Engineer: The most distinctive feature of this site is a phenylalanine on a strand, surrounded by charged residues. The target is a DUF4426 domain-containing protein from a Gammaproteobacteria bacterium, and the binder is a nanobody. What are the two chains?

Target sequence: MKHFVWISLLYSSQVYCQQVQNWKDYDIHYSTFSSKLIPVDVATAHNIVRAENRIIINVSIRKKEVPVSAEIRGTAFNLLSQEIELTFTEVREQQAIYYIASQIVNEKDTVSLQIFIKPKPEKDTYKLEFTRQYY

Starting nanobody: QVQLVESGGGLVQAGGSLRLSCAASGFTFSLKIMAWYRQAPGKEREWVAAIAPDGSETKYADSVKGRFTISRDNAKNTVYLQMNSLKPEDTAVYYCYVKSAGPYWGQGTQVTVSA

Predicted structure:
């Protein structure tokens, strides 16, 4: 319980820009941050590798402020034409549901992320799309 | 629907220059990585260059570094490939590429470099 609150506190402190996209009655929160910010015990519990060249991609879906589970898949595409499937792990906290994936990044690269989200009660799929630059 | 239309190919002597253009539509161009590929006769299609959505980062295949420059104009939804110091081995069909819902290719523009 307390180490799941750690993930929420990282987002609450605004260590990384957390963004929101709205679709139908859903609010889709997303962010990326260094895997080194994950506490070791949390990383071990969820098989997350903490490394200089790894980022965490986090997605959380809410409908009218209520957390919603979803089918989620995605890909990362970079400047070197590398395309990698993102594997998301569901992490449940008391009042939150998070979907977390890990991705290796290269120096002086840009990563385009395409994340397909189908909230469990929903028949349609939303495409969450954004880029991140790494120096 | 995604459309990519290449232009600017042609016949040029070795040492010469060409500038390719790719006009894009049907997606939010300013949010996408854009790339150029090429395919020589009897060879597999190979990656040539790519550029970040805001133009701030570029990557090149080793065979073209220092000779080719990728650029983009987000106001015109267009990506460019400036090809200098052309060699006969640069002879190929050049394709514009974007990963949107899936991979999308233009029809290609022929570049022929004579000795």
């Amino acid at each position: 319980m307390k180490h799941f609150v750690w993930i929420s506190l990282l987002y609450s402190s605004q260590v990384y820009c957390q963004q929101v996209q709205n679709w139908k009655d859903y609010d889709i929160h997303y962010s990326t941050f260094s895997s080194k910010l994950i506490p070791v015990d949390v990383a071990t519990a969820h098989n997350i590798v903490r490394a200089e060249n790894r980022i965490i991609i986090n997605v959380s879906i809410r409908k009218k402020e209520v957390p919603v589970s979803a089918e989620i898949r995605g890909t990362a595409f970079n400047l070197l034409s590398q395309e990698i499937e993102l594997t998301f792990t569901e992490v449940r906290e008391q009042q939150a549901i998070y979907y977390i994936a890990s991705q290796i990044v290269n120096e002086k690269d840009t990563v385009s992320l395409q994340i397909f989200i189908k909230p469990k009660p929903e028949k349609d799929t939303y495409k969450l799309e954004f880029t991140r630059q790494y120096y | 629907q995604v459309q990519l239309v290449e232009s600017g190919g042609g016949l040029v002597q070795a040492g010469g220059s060409l500038r390719l253009s790719c006009a894009a539509s049907g997606f939010t161009f300013s949010l996408k990585i854009m790339a150029w590929y090429r395919q020589a006769p009897g060879k597999e299609r190979e990656w040539v260059a790519a550029i970040a959505p805001d133009g701030s980062e570029t990557k090149y295949a080793d065979s073209v570094k220092g000779r080719f420059t990728i650029s983009r104009d987000n106001a015109k939804n267009t990506v460019y490939l400036q090809m200098n110091s052309l060699k006969p081995e640069d002879t190929a069909v050049y394709y514009c590429y974007v990963k949107s819902a899936g991979p999308y290719w233009g029809q290609g523009t022929q570049v022929t470099v004579s000795a």

Analyst: Numbering is sequential along each chain, not an antibody scheme. The phenylalanine is target Phe77, and in the starting model binder Ile33 (CDR1), Tyr97 and Lys99 (both CDR3) all pack on it. Around it, binder Lys32 pairs with target Glu129 and binder Lys99 with target Glu83, while CDR2 lies along target Leu79, Lys108, Thr110 and Gln133. The structures and the effects of every substitution are computed from interface scores; nothing here is measured by experiment.

Engineer: Start in CDR2 with A50P. Ala50 packs on target Leu79. Does proline fit there?

Analyst: A50P is predicted to strongly destabilize the complex, so alanine stays. The model gives no reliable placement for Pro50, so its contacts are unknown. A likely reason is proline's rigidity, which can disturb the local backbone.

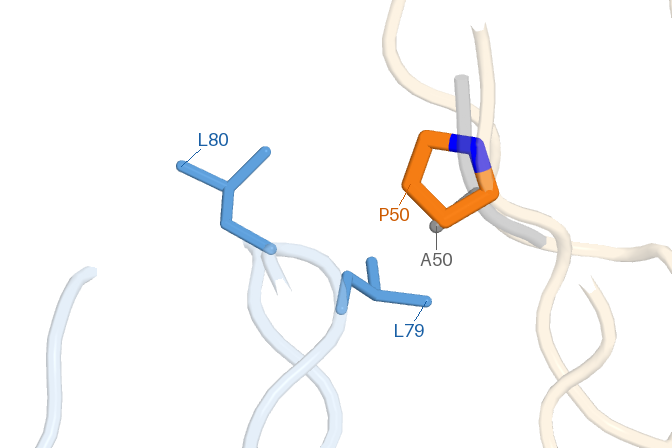
Close-up of A50P, with the old side chain gray, the new one orange, and target Leu79 and Leu80 blue. Each close-up shows one of several predicted models, with close polar atoms joined by dashes; the text goes by what most predictions agree on, which may be fewer bonds.

Engineer: Next, I33L + D54F. Ile33 packs on target Phe77, Asn78, Leu79 and Thr110, and Asp54 in CDR2 hydrogen-bonds to target Gln133. What happens when both change?

Analyst: The pair is predicted to destabilize the complex severely, and neither substitution is kept. Neither new side chain has a trustworthy position. Phenylalanine cannot replace aspartate's polar link to Gln133, which may contribute, but the design does not separate the two changes.

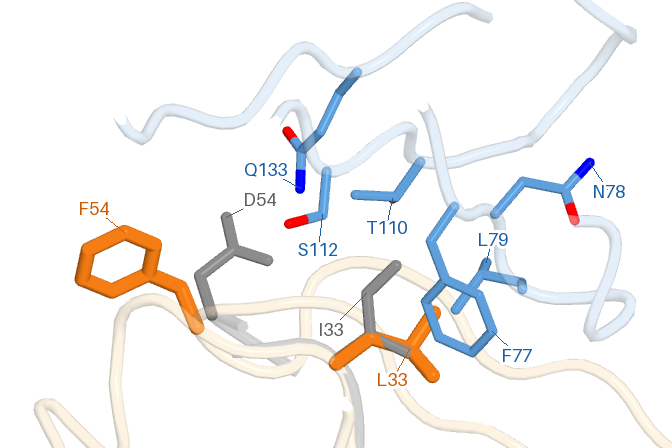
Close-up of I33L + D54F laid onto the earlier design's pose, with target Phe77, Leu79, Thr110 and Gln133 among the residues drawn.

Engineer: What about I33V + K59G? Valine is a slightly smaller version of Ile33. Lys59, in CDR2, packs on target Leu79 and Leu80 and hydrogen-bonds to the backbone of target Lys108.

Analyst: This design, too, is predicted to be strongly destabilized, and the working design is unchanged. The new contacts cannot be read with confidence. Glycine has no side chain to reach Leu80 or Lys108, a plausible part of the loss, though the valine may also matter.

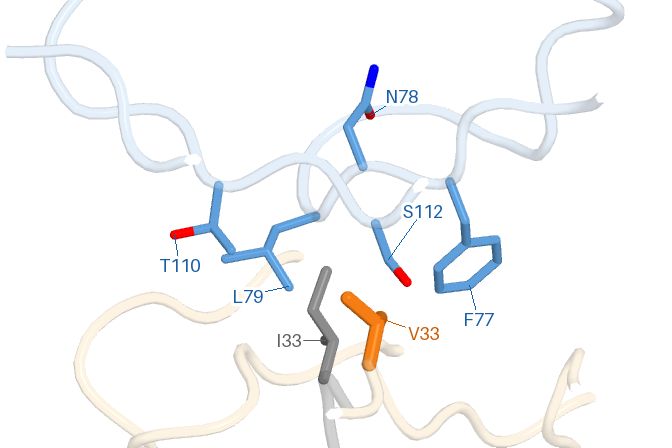
Close-up of I33V, with target Phe77, Asn78, Leu79, Thr110 and Ser112 drawn.

Engineer: Then I33Q + A52M. This puts a polar side chain at the Phe77 contact and a longer one at Ala52, the CDR2 residue that packs on target Thr110.

Analyst: The prediction is again a large destabilization, so Ile33 and Ala52 remain. No dependable pose shows where the new side chains go. Glutamine is poorly suited to a greasy contact and methionine is bulkier than alanine; either could be to blame.

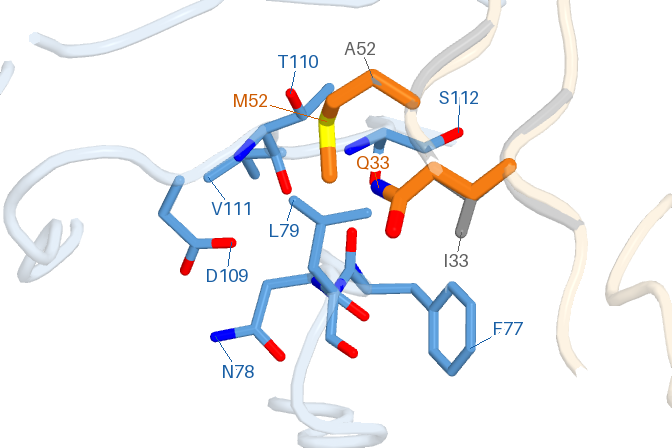
Close-up of I33Q + A52M laid onto the earlier design's pose, with target Phe77, Leu79, Asp109 and Thr110 among the residues drawn.

Engineer: Moving to CDR3, take Y97I alone. Tyr97 packs on target Phe77. Can a branched aliphatic side chain do the same job?

Analyst: Y97I is predicted to destabilize the complex by a wide margin, and Tyr97 stays. Ile97 has no confident placement. Since this is a single substitution, the loss belongs to position 97, and the likely reason is that an aromatic ring suits Phe77 better.

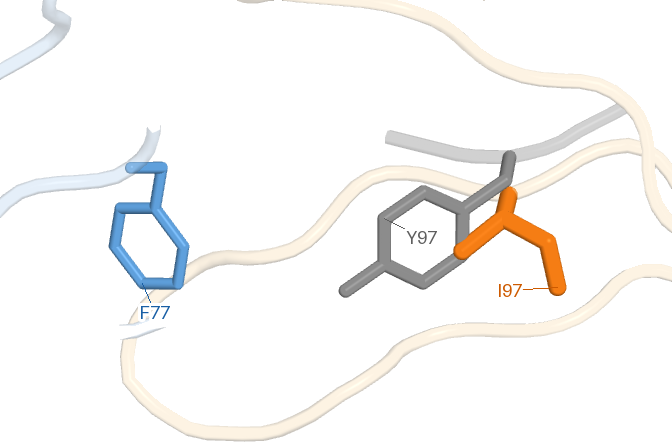
Close-up of Y97I beside target Phe77.

Engineer: Now S100D + P103S, also in CDR3. Ser100 makes a hydrogen bond through its backbone to target Gln114, while Pro103 has no steady target contact. What does the pair do?

Analyst: The pair is predicted to stabilize the complex clearly, and both substitutions enter the working design. Asp100 forms a salt bridge with target Lys127, although it also sits near the like-charged Glu129. Ser103 still has no steady contact. The new charge pairing is a likely source of the gain, but a contribution from P103S cannot be excluded. Nearby, binder Ala101 now makes a backbone hydrogen bond to Gln114, and binder Glu57 packs on target Leu79 instead of Lys108.

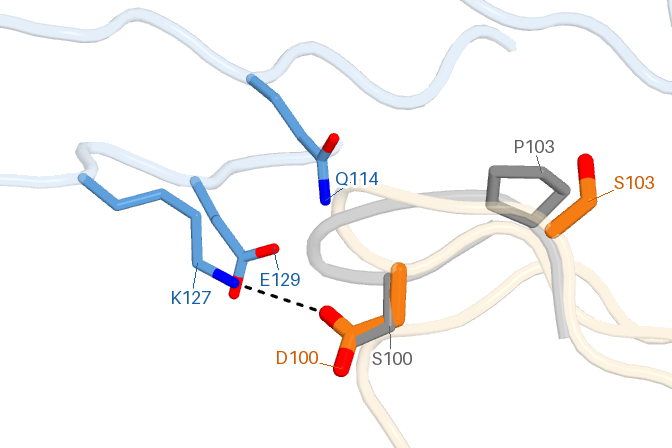
Close-up of S100D + P103S, with target Gln114, Lys127 and Glu129 drawn.

Engineer: With those two in place, consider D54L. Asp54 still hydrogen-bonds to target Gln133.

Analyst: D54L is predicted to destabilize the complex, plainly but not drastically, so aspartate is retained. Leu54 makes no steady contact with the target. The probable cause is the lost hydrogen bond, which a hydrocarbon side chain cannot form.

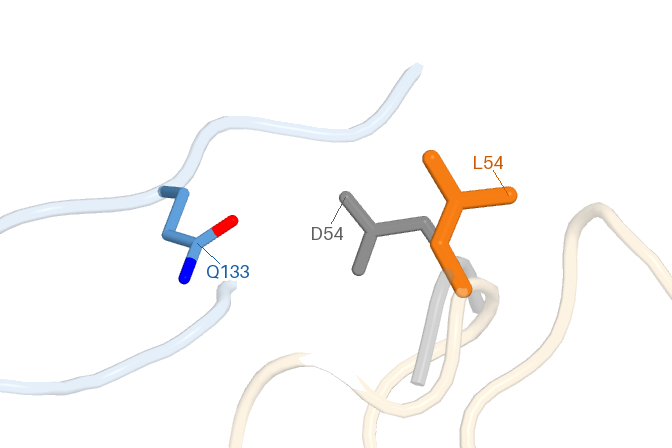
Close-up of D54L near target Gln133.

Engineer: And E57N, further along CDR2? Glu57 packs on target Leu79 and hydrogen-bonds to target Thr110.

Analyst: E57N is predicted to stabilize the complex clearly, and it joins the working design. Asn57 keeps both contacts and adds a hydrogen bond to the backbone of target Lys108. Binder Lys59 also now packs on target Asp109. A short, neutral, polar side chain appears to fit better here than a charged one.

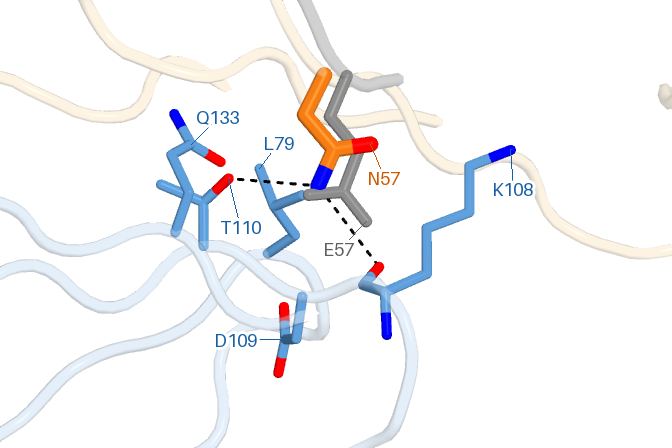
Close-up of E57N, with target Leu79, Lys108, Asp109, Thr110 and Gln133 drawn.

Engineer: Back to CDR3 with K99Y. Lys99 packs on target Phe77 and Glu83, and forms a salt bridge with Glu83. Can tyrosine stand in?

Analyst: K99Y is predicted to leave the stability of the complex essentially unchanged, so it is not carried forward. Tyr99 swaps the salt bridge for a hydrogen bond to Glu83, still packs on Phe77 and also reaches target Thr75. The added aromatic contact probably offsets the lost charge pairing.

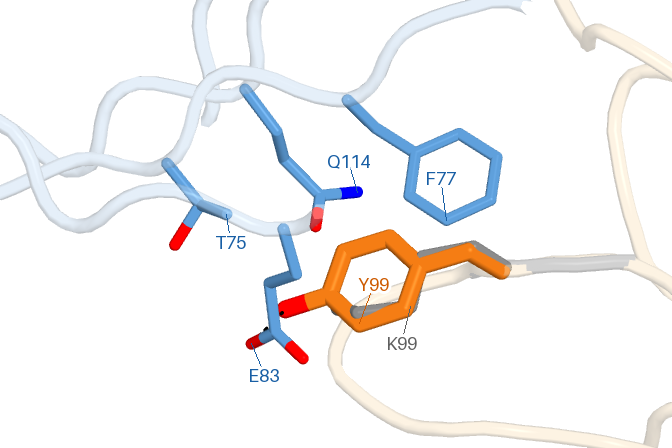
Close-up of K99Y, with target Thr75, Phe77, Glu83 and Gln114 drawn.

Engineer: Try K59Y, this time with nothing else altered. Lys59 packs on target Leu79, Leu80 and Asp109, and hydrogen-bonds to the backbone of Lys108.

Analyst: K59Y is predicted to be heavily destabilizing, and lysine stays. The model cannot place Tyr59 reliably. Tyrosine lacks the positive charge that suits a position beside Asp109, which may explain the loss.

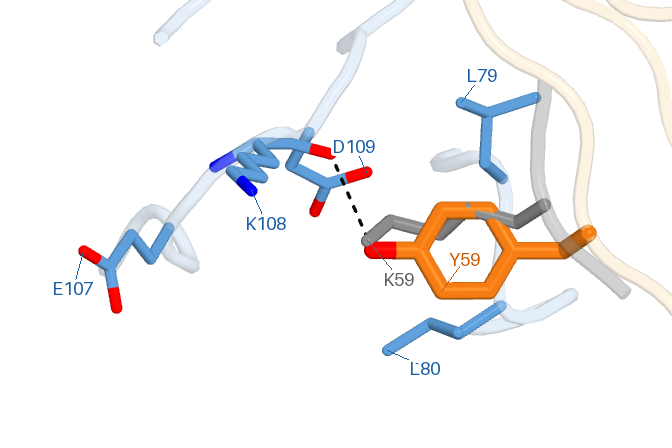
Close-up of K59Y, with target Leu79, Leu80, Glu107, Lys108 and Asp109 drawn.

Engineer: What of P53L + N57R in CDR2? Pro53 packs on target Thr131; Asn57 has the contacts with Leu79, Lys108 and Thr110 that we just discussed.

Analyst: Together they are predicted to destabilize the complex strongly, and neither is adopted. There is no dependable pose to inspect. Arginine would bring positive charge close to target Lys108, a possible reason, but the effect of P53L is not isolated.

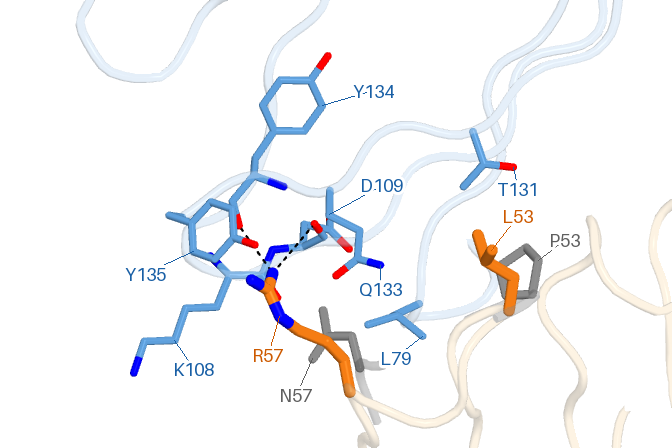
Close-up of P53L + N57R, with target Leu79, Lys108, Asp109, Thr131 and Gln133 among the residues drawn.

Engineer: Then A52F + Y97V. Ala52 packs on target Thr110 and Tyr97 on target Phe77, so one position gains a ring and the other loses one.

Analyst: The design is predicted to be strongly destabilized, leaving the working design as it is. Neither replacement has a confident position. The loss of the ring at 97 fits the earlier result with isoleucine, while the bulk at 52 may add to the problem.

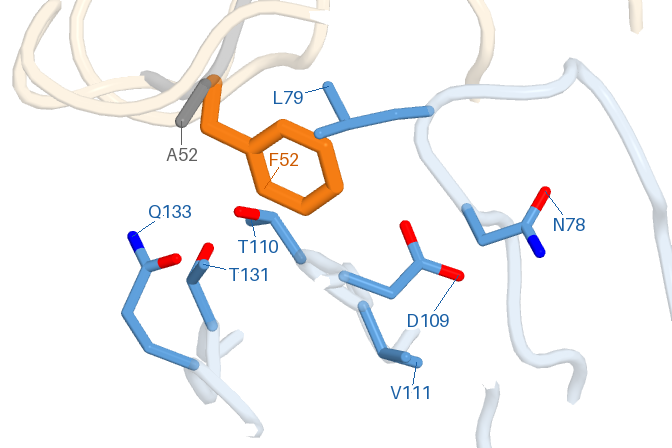
Close-up of A52F laid onto the earlier design's pose, with target Leu79, Thr110, Thr131 and Gln133 among the residues drawn.

Engineer: Consider N57E + S103P, which returns both positions to their starting residues while keeping Asp100. Ser103 has no steady target contact.

Analyst: It is predicted to destabilize the complex greatly, so Asn57 and Ser103 stay. Glu57 retains only its packing on target Leu79, losing the hydrogen bonds to Lys108 and Thr110. That loss is a likely contributor, but the contacts say nothing about what Pro103 does.

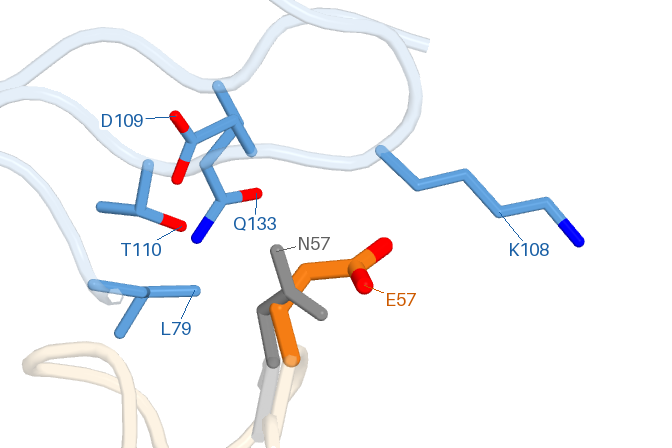
Close-up of N57E, with target Leu79, Lys108, Asp109, Thr110 and Gln133 drawn.

Engineer: Next is K99F + A101D in CDR3. Lys99 has its salt bridge with target Glu83 and its packing on Phe77; Ala101 has a backbone hydrogen bond to target Gln114.

Analyst: The two are predicted to stabilize the complex clearly, and both are carried forward. Phe99 packs on target Thr75, Phe77 and Glu83. Asp101 keeps the backbone hydrogen bond, forms a salt bridge with target Arg73 and packs on target Phe116. Aromatic packing and the new charge pair both look favorable, but their shares are unknown. In CDR1, binder Leu31 now packs on Glu129, and binder Lys32 is no longer close to Lys127.

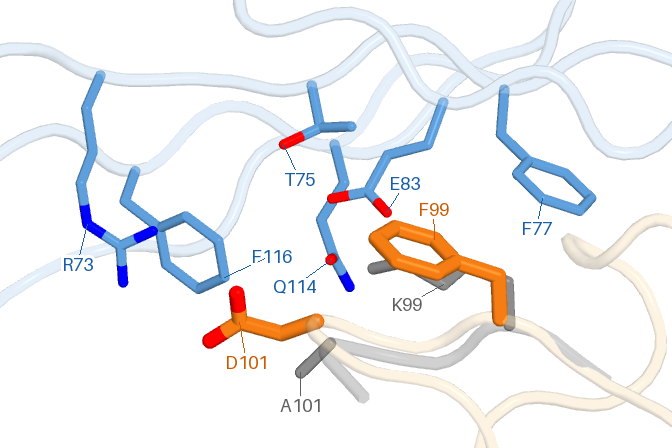
Close-up of K99F + A101D, with target Arg73, Phe77, Glu83 and Phe116 among the residues drawn.

Engineer: How about F99P + D100L? Phe99 has the contacts just listed, and Asp100 hydrogen-bonds to target Gln114 and pairs with Lys127.

Analyst: This pair is predicted to cause a large destabilization, and it is dropped. Pro99 touches only Phe77, and Leu100 has little more than a slight contact with Gln114. Lost aromatic packing and lost charge pairing are both reasonable explanations.

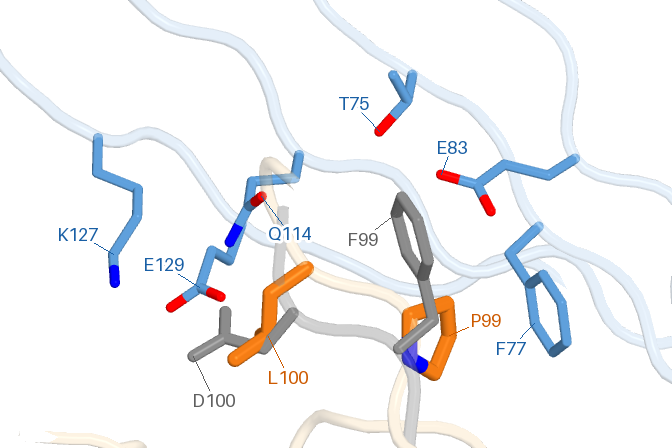
Close-up of F99P + D100L, with target Phe77, Glu83, Gln114 and Lys127 among the residues drawn.

Engineer: Take A52H by itself. Ala52 packs on target Thr110, and histidine is larger and polar.

Analyst: A52H is predicted to destabilize the complex strongly, so alanine remains. Yet His52 still packs on Thr110 and even gains a hydrogen bond to target Gln133. The contacts at this position do not explain the loss; crowding by the larger side chain is one possibility.

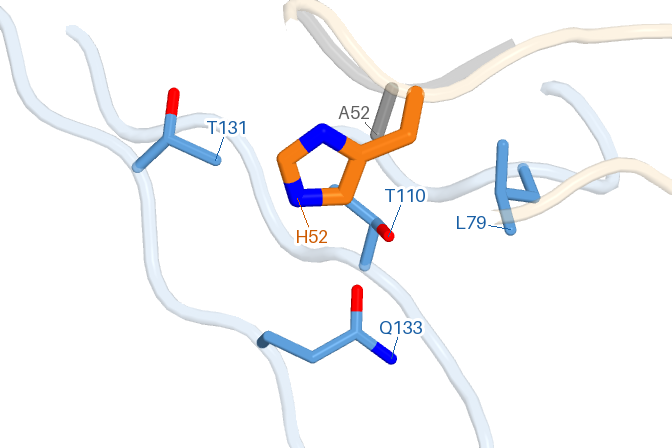
Close-up of A52H, with target Leu79, Thr110, Thr131 and Gln133 drawn.

Engineer: And A52M + D101M? Asp101 holds the salt bridge with target Arg73.

Analyst: The combination is predicted to be strongly destabilizing, and neither change is kept. No reliable pose is available. Methionine cannot pair with Arg73, and it is again larger than alanine at 52, so either position could be responsible.

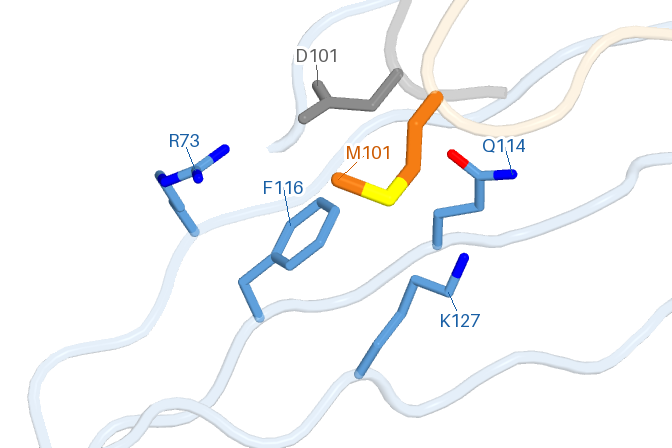
Close-up of D101M, with target Arg73, Gln114, Phe116 and Lys127 drawn.

Engineer: Which design stands as the best overall?

Analyst: It is the one carrying E57N + K99F + S100D + A101D + P103S, and it is predicted to stabilize the complex strongly relative to the start.

Final nanobody: QVQLVESGGGLVQAGGSLRLSCAASGFTFSLKIMAWYRQAPGKEREWVAAIAPDGSNTKYADSVKGRFTISRDNAKNTVYLQMNSLKPEDTAVYYCYVFDDGSYWGQGTQVTVSA

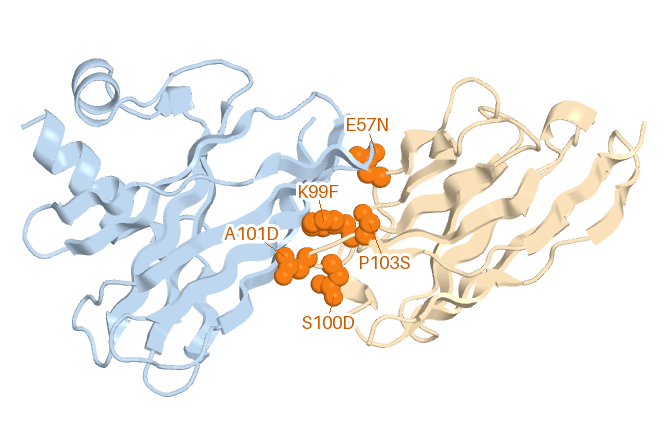
The whole final complex, with the target pale blue, the binder pale orange, and the side chains that differ from the start shown as orange spheres.

Engineer: What does this target want from a binder?

Analyst: The predictions favor an aromatic, greasy cluster over target Phe77, ringed by matched charges. Tyr97 should stay aromatic. Position 99 tolerates lysine or tyrosine about equally, and phenylalanine appears in the best design. Ile33 is best left alone, although its replacements were only tried alongside other changes. Acidic residues at 100 and 101 suit target Lys127 and Arg73, with the caveat that each arrived with a partner.

In CDR2, the predictions favor small Ala50 and Ala52, a lysine at 59, a hydrogen-bonding aspartate at 54 facing Gln133, and asparagine rather than glutamate at 57. They advise against proline at 50, bulk at 52 and greasy side chains at 54. Pro53 and Ser103 remain open questions, since neither was varied alone. Whether any of these designs truly binds is unknown.